# Fitting a minibinder to a bacterial SET domain protein

A tryptophan sits beside an arginine in a loop of our target, a bacterial SET domain-containing protein. Nearby are a short helix and a strand that mixes isoleucines with basic residues. The starting design, a helical minibinder of 86 residues, reaches across all three.

Target sequence: MASSNLYDIRIKKTEAGLGLVSFSFIKKGKTIIEYVGHRVSTKNDLRNRYIFNVNKRIDIDGSPRWNKARYINHSCRPNCEALERRGRIFIVSKRSIQSGEELLFNYGKEYFDEYIKTSGCCCEKCN

Starting binder: PSRRELLELRRELIEARRQVAALMAKRGQFSDEEVVRLATGAELLEVMLDAVDKALAGKGKVTDEEFQDYREKVEWIQSFERYLSQ

This is the structural model for those sequences.
């Protein structure tokens, strides 16, 4: 029951808008949260900020507001990565994450060029 | 957004928070998935309310884009609360 939430991860306001912050220490290589939403065919070619490509056939539309992983902001120097496993996308730590750190992953170059490059990247490396 | 708009949003946030608390007290009537969605709504309400309160106190800023986003989230939360209250 309560053990399904191994880490205390909370939505907080950041300089980039809403973000996701860990209030737990997380060792490297740990699965933190799943990127969830509506599973749709890649043939639909949906275009919004929260479309996550899973494979050649499937996208996940993560725009539902209850998908907490949608609040993870982009960084060119991320502490997390998104990994595909049997059609599902999981956010996994790339290094130890301290309490108080914002979760960040690299959205990928195509997304960056479309949604981030023109509005400016807010991550520490680019600013 | 204007001060008037922020005060109006604040009122809506407070009312939605009261309703979430009432529904959480009855969470045994809902599926696990519905409880998770309600809990996410509760988190969003607290974050948005804090941001609005800080902006009203001159200790932060809510941009027009953020204000629009907050209103959309409140509308979703209120709709979900009505769904659960049936």
């Amino acid at each position: 029951m309560a053990s399904s939430n191994l880490y205390d991860i909370r939505i907080k306001k950041t300089e980039a808008g809403l973000g996701l912050v860990s209030f737990s220490f997380i060792k490297k290589g740990k699965t933190i949260i799943e990127y969830v939403g509506h599973r749709v065919s890649t043939k639909n070619d949906l275009r919004n900020r929260y479309i996550f490509n899973v494979n050649k056939r499937i996208d996940i539309d993560g725009s539902p507001r209850w998908n907490k992983a949608r609040y993870i902001n982009h960084s060119c120097r991320p502490n997390c990565e998104a990994l595909e496993r049997r059609g599902r996308i999981f956010i996994v730590s790339k290094r130890s994450i301290q309490s108080g750190e914002e979760l960040l992953f690299n959205y990928g170059k195509e997304y960056f060029d479309e949604y981030i490059k023109t509005s400016g990247c807010c991550c520490e490396k680019c600013n | 957004p204007s001060r008037r708009e922020l005060l109006e949003l604040r009122r809506e946030l407070i009312e939605a928070r009261r309703q979430v608390a009432a529904l959480m007290a009855k969470r045994g009537q809902f599926s696990d998935e519905e409880v998770v969605r309600l809990a996410t709504g509760a988190e969003l309400l607290e974050v948005m309310l804090d941001a609005v309160d800080k902006a009203l106190a001159g200790k932060g800023k809510v941009t027009d884009e953020e204000f629009q986003d907050y209103r959309e989230k409140v509308e979703w939360i209120q709709s979900f609360e009505r769904y659960l209250s049936q």

Every structure and binding change here comes from computer prediction, with nothing measured in the lab.

The binder's second helix lies against the target's W66 and its I11–K13 strand, while the third meets the target's K13, L18, R65, W66 and Y71. Each mutant is made from the template, the best design so far, and compared with it. Substitutions always refer to the binder.

## Around the tryptophan loop

After T40I+D69E, the binder's predicted affinity is about level with the template's, so the template stays. In the second helix, I40 keeps threonine's contact with the target's W66 and also reaches K68. Position 69 makes no steady contact either way. The loss of binder E72's salt bridge to the target's R65 may offset any gain.

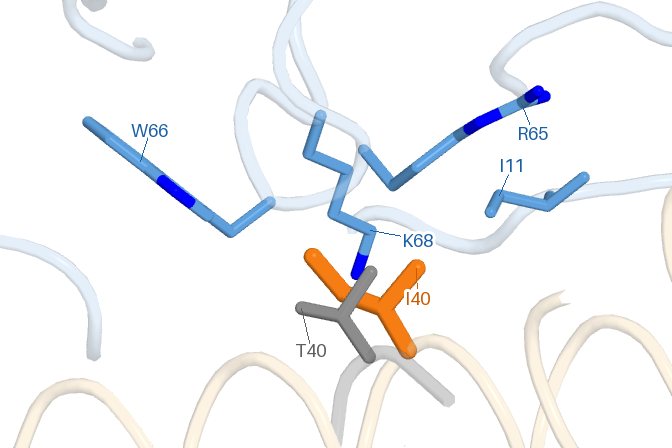
T40I near the target's I11, R65, W66 and K68, with the old side chain gray, the new one orange and target residues blue. The close-ups each come from a single predicted structure, whose polar contacts are dashed; the discussion ignores those that don't recur across predictions.

With W76E+E81Q, the modelled hold on the target is looser. The binder's W76, in the third helix, rests against the target's R65 and W66, while E81 has no stable contact. Giving up that broad ring may cost packing, but the mutant has no reliable pose to inspect.

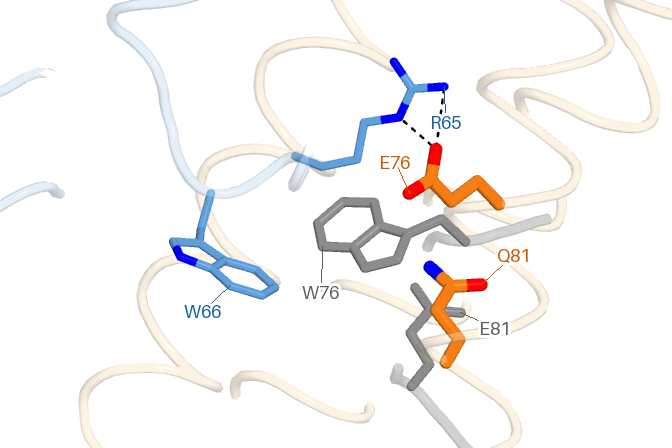
W76E+E81Q, shown with the target's R65 and W66.

If the binder carries D69E+W76E, it is expected to bind much less strongly. The ring against the target's R65 and W66 is gone again, and no clear placement emerges. Both mutants share W76E, though neither tests it alone.

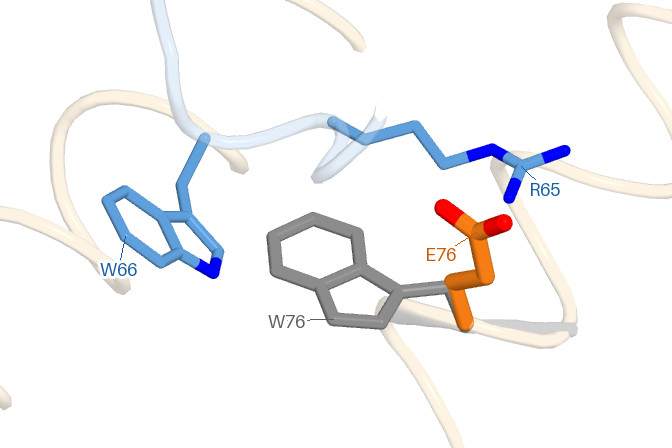
W76E overlaid on the template's pose, beside the target's R65 and W66.

## Between the loop and the strand

Following R37Q+V47Y, the target is predicted to be bound worse than by the template. The binder docks differently: position 37 leaves the target's W66 for L6 and Y7, and position 47 loses touch with K12 and K13. Tyrosine may be too bulky for valine's place against the strand.

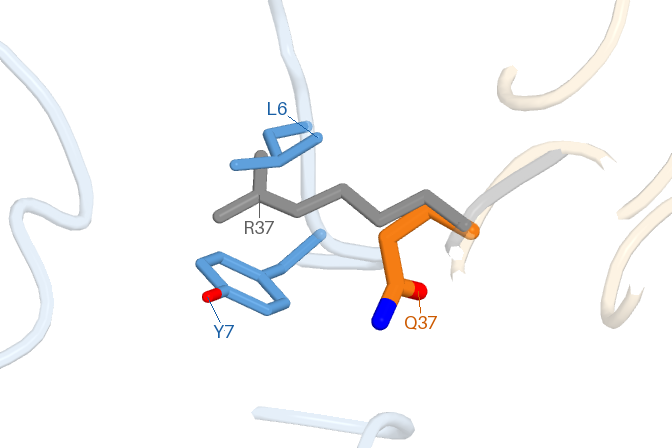
R37Q near the target's L6 and Y7, with the old binder overlaid on the new pose.

V47Y+K73P is a large computed regression, with no trustworthy pose. In the template, binder K73 lies against the target's L18, R65 and Y71. Proline could disrupt the third helix there, on top of any crowding at position 47.

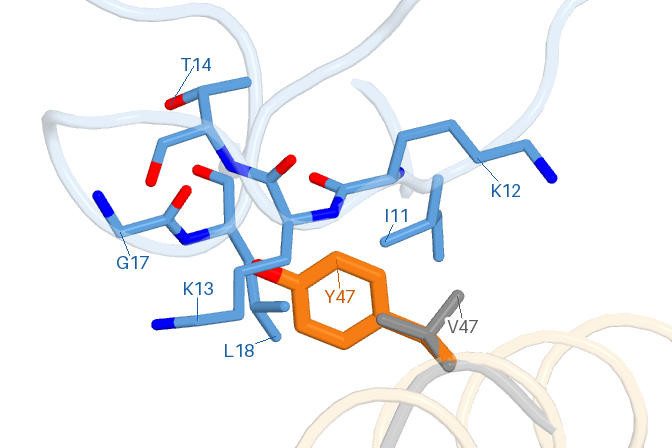
V47Y overlaid on the template's pose, among the target's I11, K12, K13, T14, G17 and L18.

After V47A+K73R, predicted affinity falls sharply and the docking is uncertain. Alanine offers the target's strand less surface than valine does. Arginine preserves a positive charge that already sits close to the target's R65 and R70. Either could contribute.

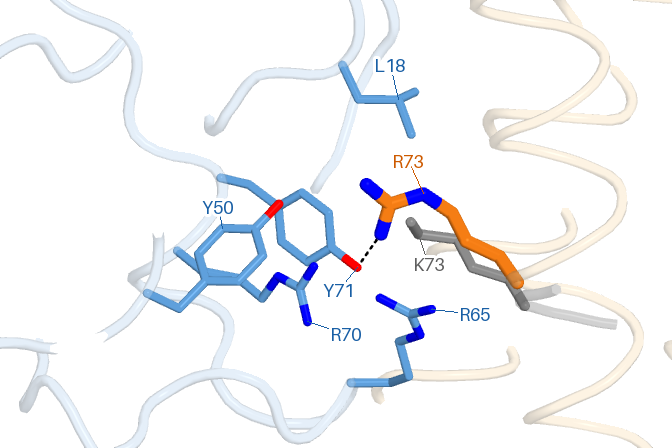
K73R with the target's L18, Y50, R65, R70 and Y71.

R37K+K61G leaves the modelled hold about the same, and the template is kept. Lysine lies against the target's W66 as arginine did, so a long basic side chain of either kind seems to serve. Binder position 61, in a loop, only grazes the target's K13 before and after.

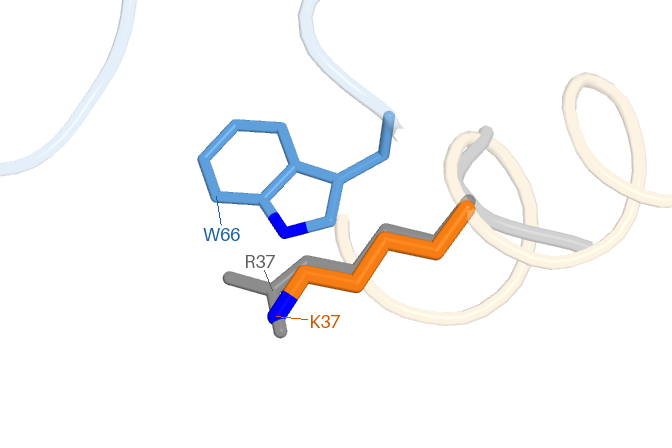
R37K beside the target's W66.

## The charged contacts

With E66K+K73E, the binder is expected to bind far less strongly, and it finds no convincing pose. An acid at position 73 might seem suited to the nearby target arginines. However, binder E66 forms a salt bridge with the target's K13, and a lysine there would turn attraction into repulsion.

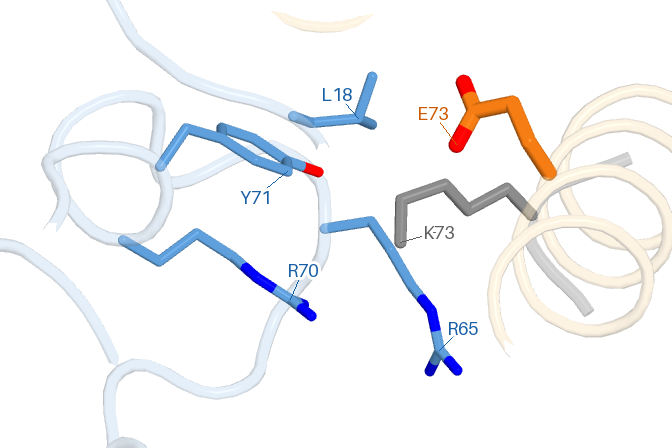
K73E overlaid on the template's pose, near the target's L18, R65, R70 and Y71.

Following D50E+W76E, the target is bound worse in the prediction. Binder E76 forms a salt bridge with the target's R65, but the tryptophan's packing disappears, as does the bridge from binder E72. Position 50 stays out of steady contact. The binder seems to swap one bridge for another while losing surface.

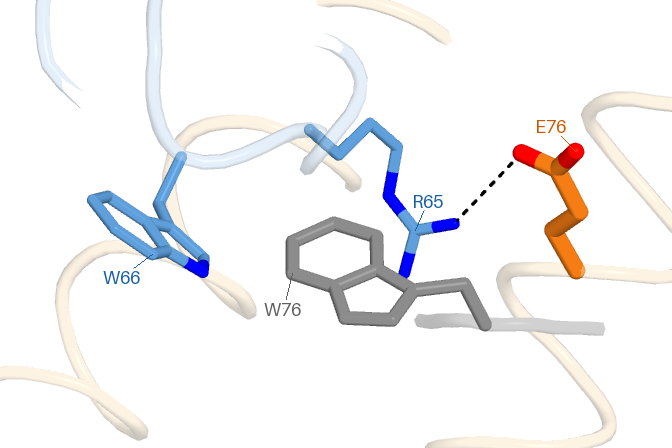
W76E next to the target's R65 and W66.

E43D+L44F is a predicted step back. Binder E43 hydrogen bonds to the backbone of the target's I11 and pairs with K68, while L44 nestles against I11 and Y71. Aspartate has less reach and phenylalanine needs more room, but with the pose unresolved, both explanations are guesses.

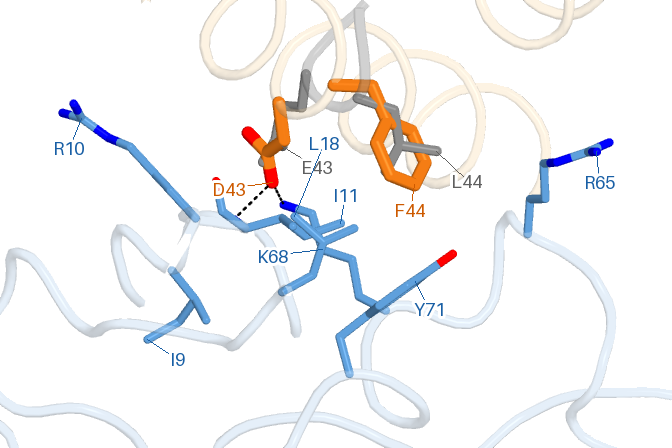
E43D+L44F among the target's I9, R10, I11, L18, R65, K68 and Y71.

After E43A+E72H, computed affinity drops steeply, and no dependable complex forms. The binder gives up two acids that pair with the target's K68 and R65. Alanine also has no way to make the side-chain hydrogen bond to the target's I11 backbone.

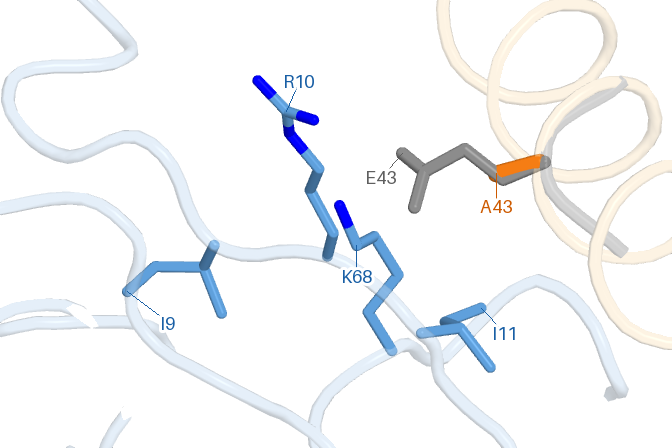
E43A overlaid on the template's pose, facing the target's I9, R10, I11 and K68.

## Both sides of the arginine and tryptophan

T40I+W76E tightens the modelled hold and becomes the template. Binder I40 touches the target's W66 and K68, and E76 pairs with R65 as E72 lets go. Binder E33 and V36 now meet the target's W66, R37 moves over to R65, and K73 no longer sits close to that arginine's charge.

Neither substitution has helped with other partners, so the benefit appears to depend on context. Perhaps extra packing from the second helix makes up for the missing ring.

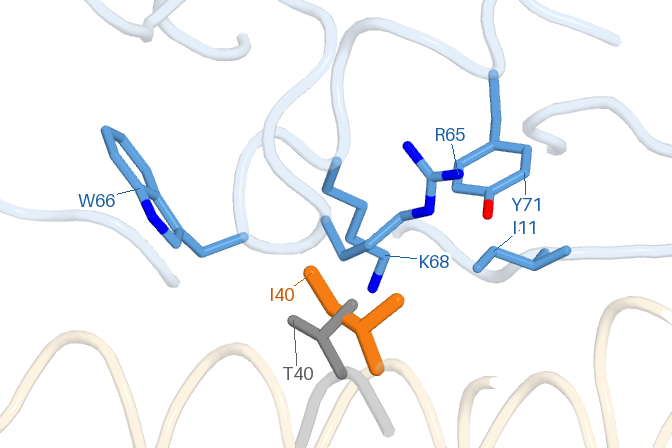
T40I with the target's I11, R65, W66, K68 and Y71.

## The second helix along the strand

If the new template receives E33Q+E43D, it is expected to bind much less strongly. Binder Q33 still touches the target's W66, and D43 retains both the K68 salt bridge and its contact with I11. What disappears is the hydrogen bond to the I11 backbone. This suggests that glutamate's extra carbon matters, although E33Q could share the blame.

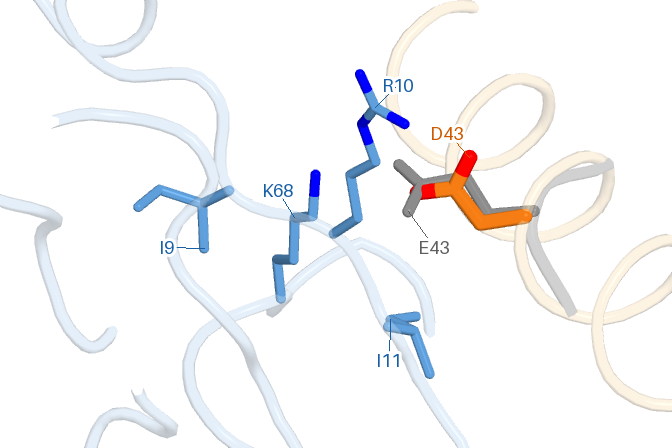
E43D near the target's I9, R10, I11 and K68.

Following E33W+E43V, predicted binding is far worse, without a settled pose. Valine can provide neither the hydrogen bond to the target's I11 nor the bridge to K68. The effect of a large ring at position 33, beside the target's W66, cannot be separated out.

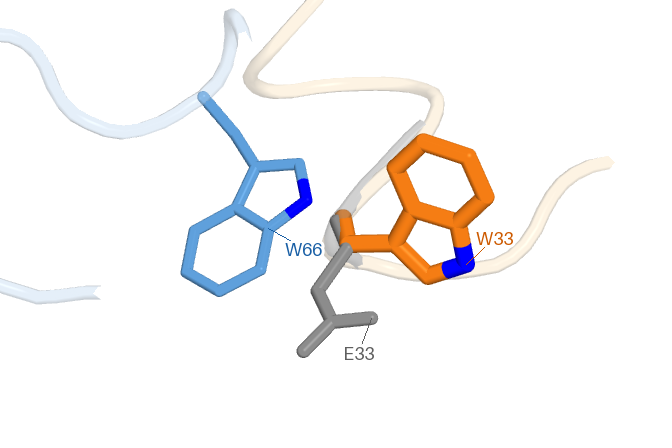
E33W overlaid on the template's pose, beside the target's W66.

L44S+V47D is a major computed setback and leaves the binder's placement unclear. The original pair covers the target's I11, with L44 also meeting Y71 and V47 meeting K12 and K13. Polar replacements probably strip away this hydrophobic cover, even with lysines nearby to attract an aspartate.

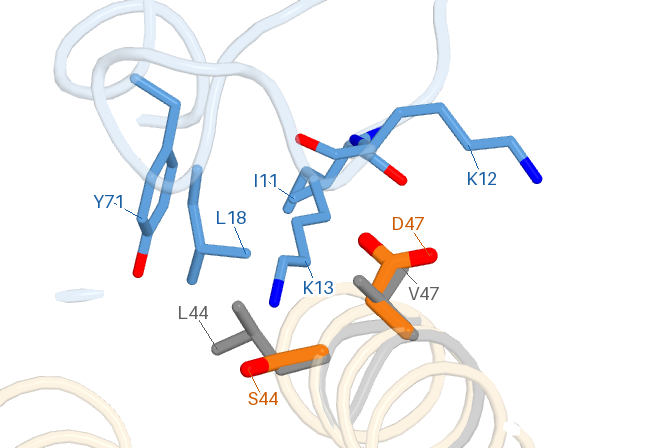
L44S+V47D overlaid on the template's pose, with the target's I11, K12, K13, L18 and Y71.

## Near the target's leucine and tyrosine

After L44M+Y70F, the binder shows a large predicted loss in affinity and no credible pose. Both changes are conservative, and binder Y70 only brushes the target's K13. Leucine's branched shape may suit the target's I11 and Y71 particularly well, but the contacts do not explain so big a drop.

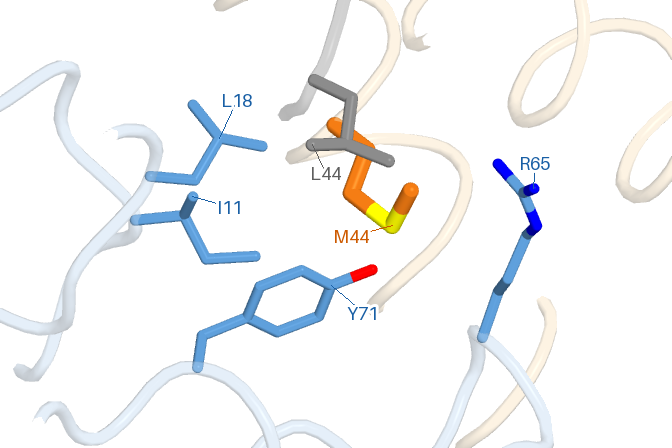
L44M among the target's I11, L18, R65 and Y71.

L23Y+K73A makes the modelled hold much tighter, and this mutant becomes the template. Position 23, in the first helix, has no steady target contact in either form. Binder K73 touched the target's L18, whereas A73 sits against R65 in a shifted pose. Binder L44 also reaches that arginine, and D69 gains a salt bridge to it. Binder R37 returns to the target's W66 as E33 and V36 leave.

A small, neutral, helix-friendly residue plausibly makes room for the target's R65, which would fit the poor showing of mutants with proline, arginine or glutamate here. An indirect contribution from L23Y remains possible.

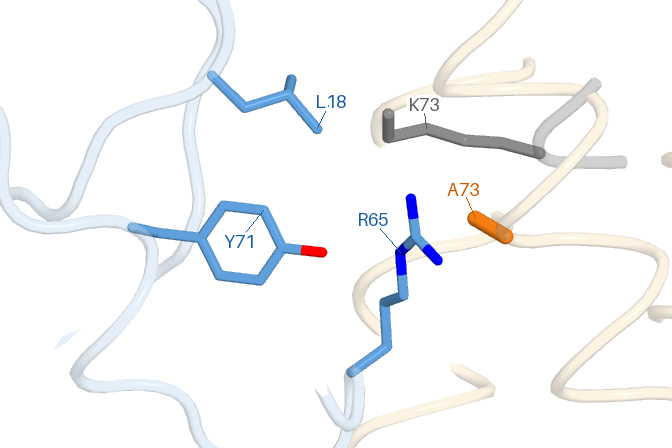
K73A with the target's L18, R65 and Y71.

With I40Y+Y83E, the binder is expected to bind less strongly. Y40 keeps isoleucine's contacts with the target's W66 and K68. Binder Y83, in the fourth helix, lies against the target's R65 and W66 and makes a backbone hydrogen bond with W66, whereas E83 holds no steady contact. Losing that ring is the likelier cause.

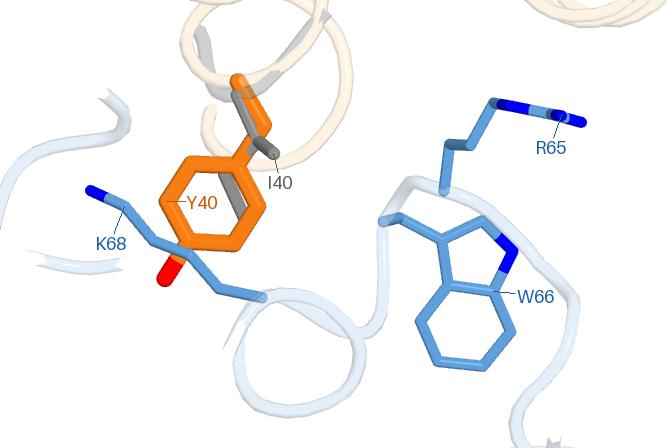
I40Y beside the target's R65, W66 and K68.

## What this target wants

The best design overall carries L23Y+T40I+K73A+W76E. It is predicted to bind far better than the start, with a confidently modelled interface.

Final binder: PSRRELLELRRELIEARRQVAAYMAKRGQFSDEEVVRLAIGAELLEVMLDAVDKALAGKGKVTDEEFQDYREAVEEIQSFERYLSQ

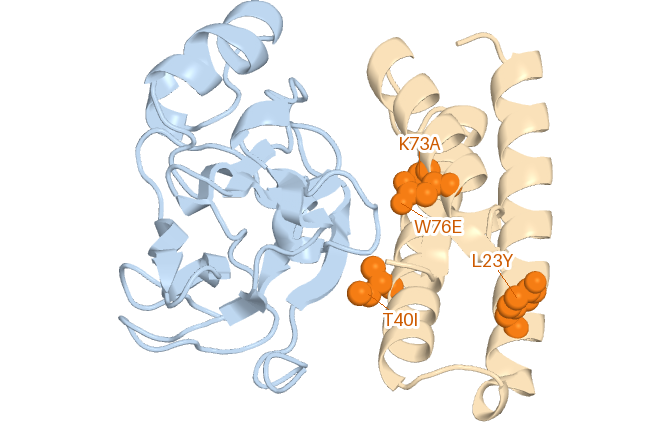
The final complex, with the target pale blue, the binder pale orange and side chains that differ from the start as orange spheres.

Along the target's strand, the predictions favor glutamate at binder position 43, long enough to reach both the I11 backbone and K68. They favor leucine at 44 and valine at 47 to cover the target's I11, and an acid at 66 to meet its K13.

Around the target's R65, they favor acids at binder positions 69, 72 and 76, with a small alanine at 73. The target's W66 is best covered by a long basic side chain at 37, isoleucine at 40 and tyrosine at 83.

The models argue against shortening or neutralizing binder E43, resizing L44 or V47 or making them polar, reversing the charge at 66, placing proline or a long charged residue at 73, and removing the ring at 83. All of these preferences come from paired substitutions, and context matters: W76E improves predicted binding only when it arrives with T40I.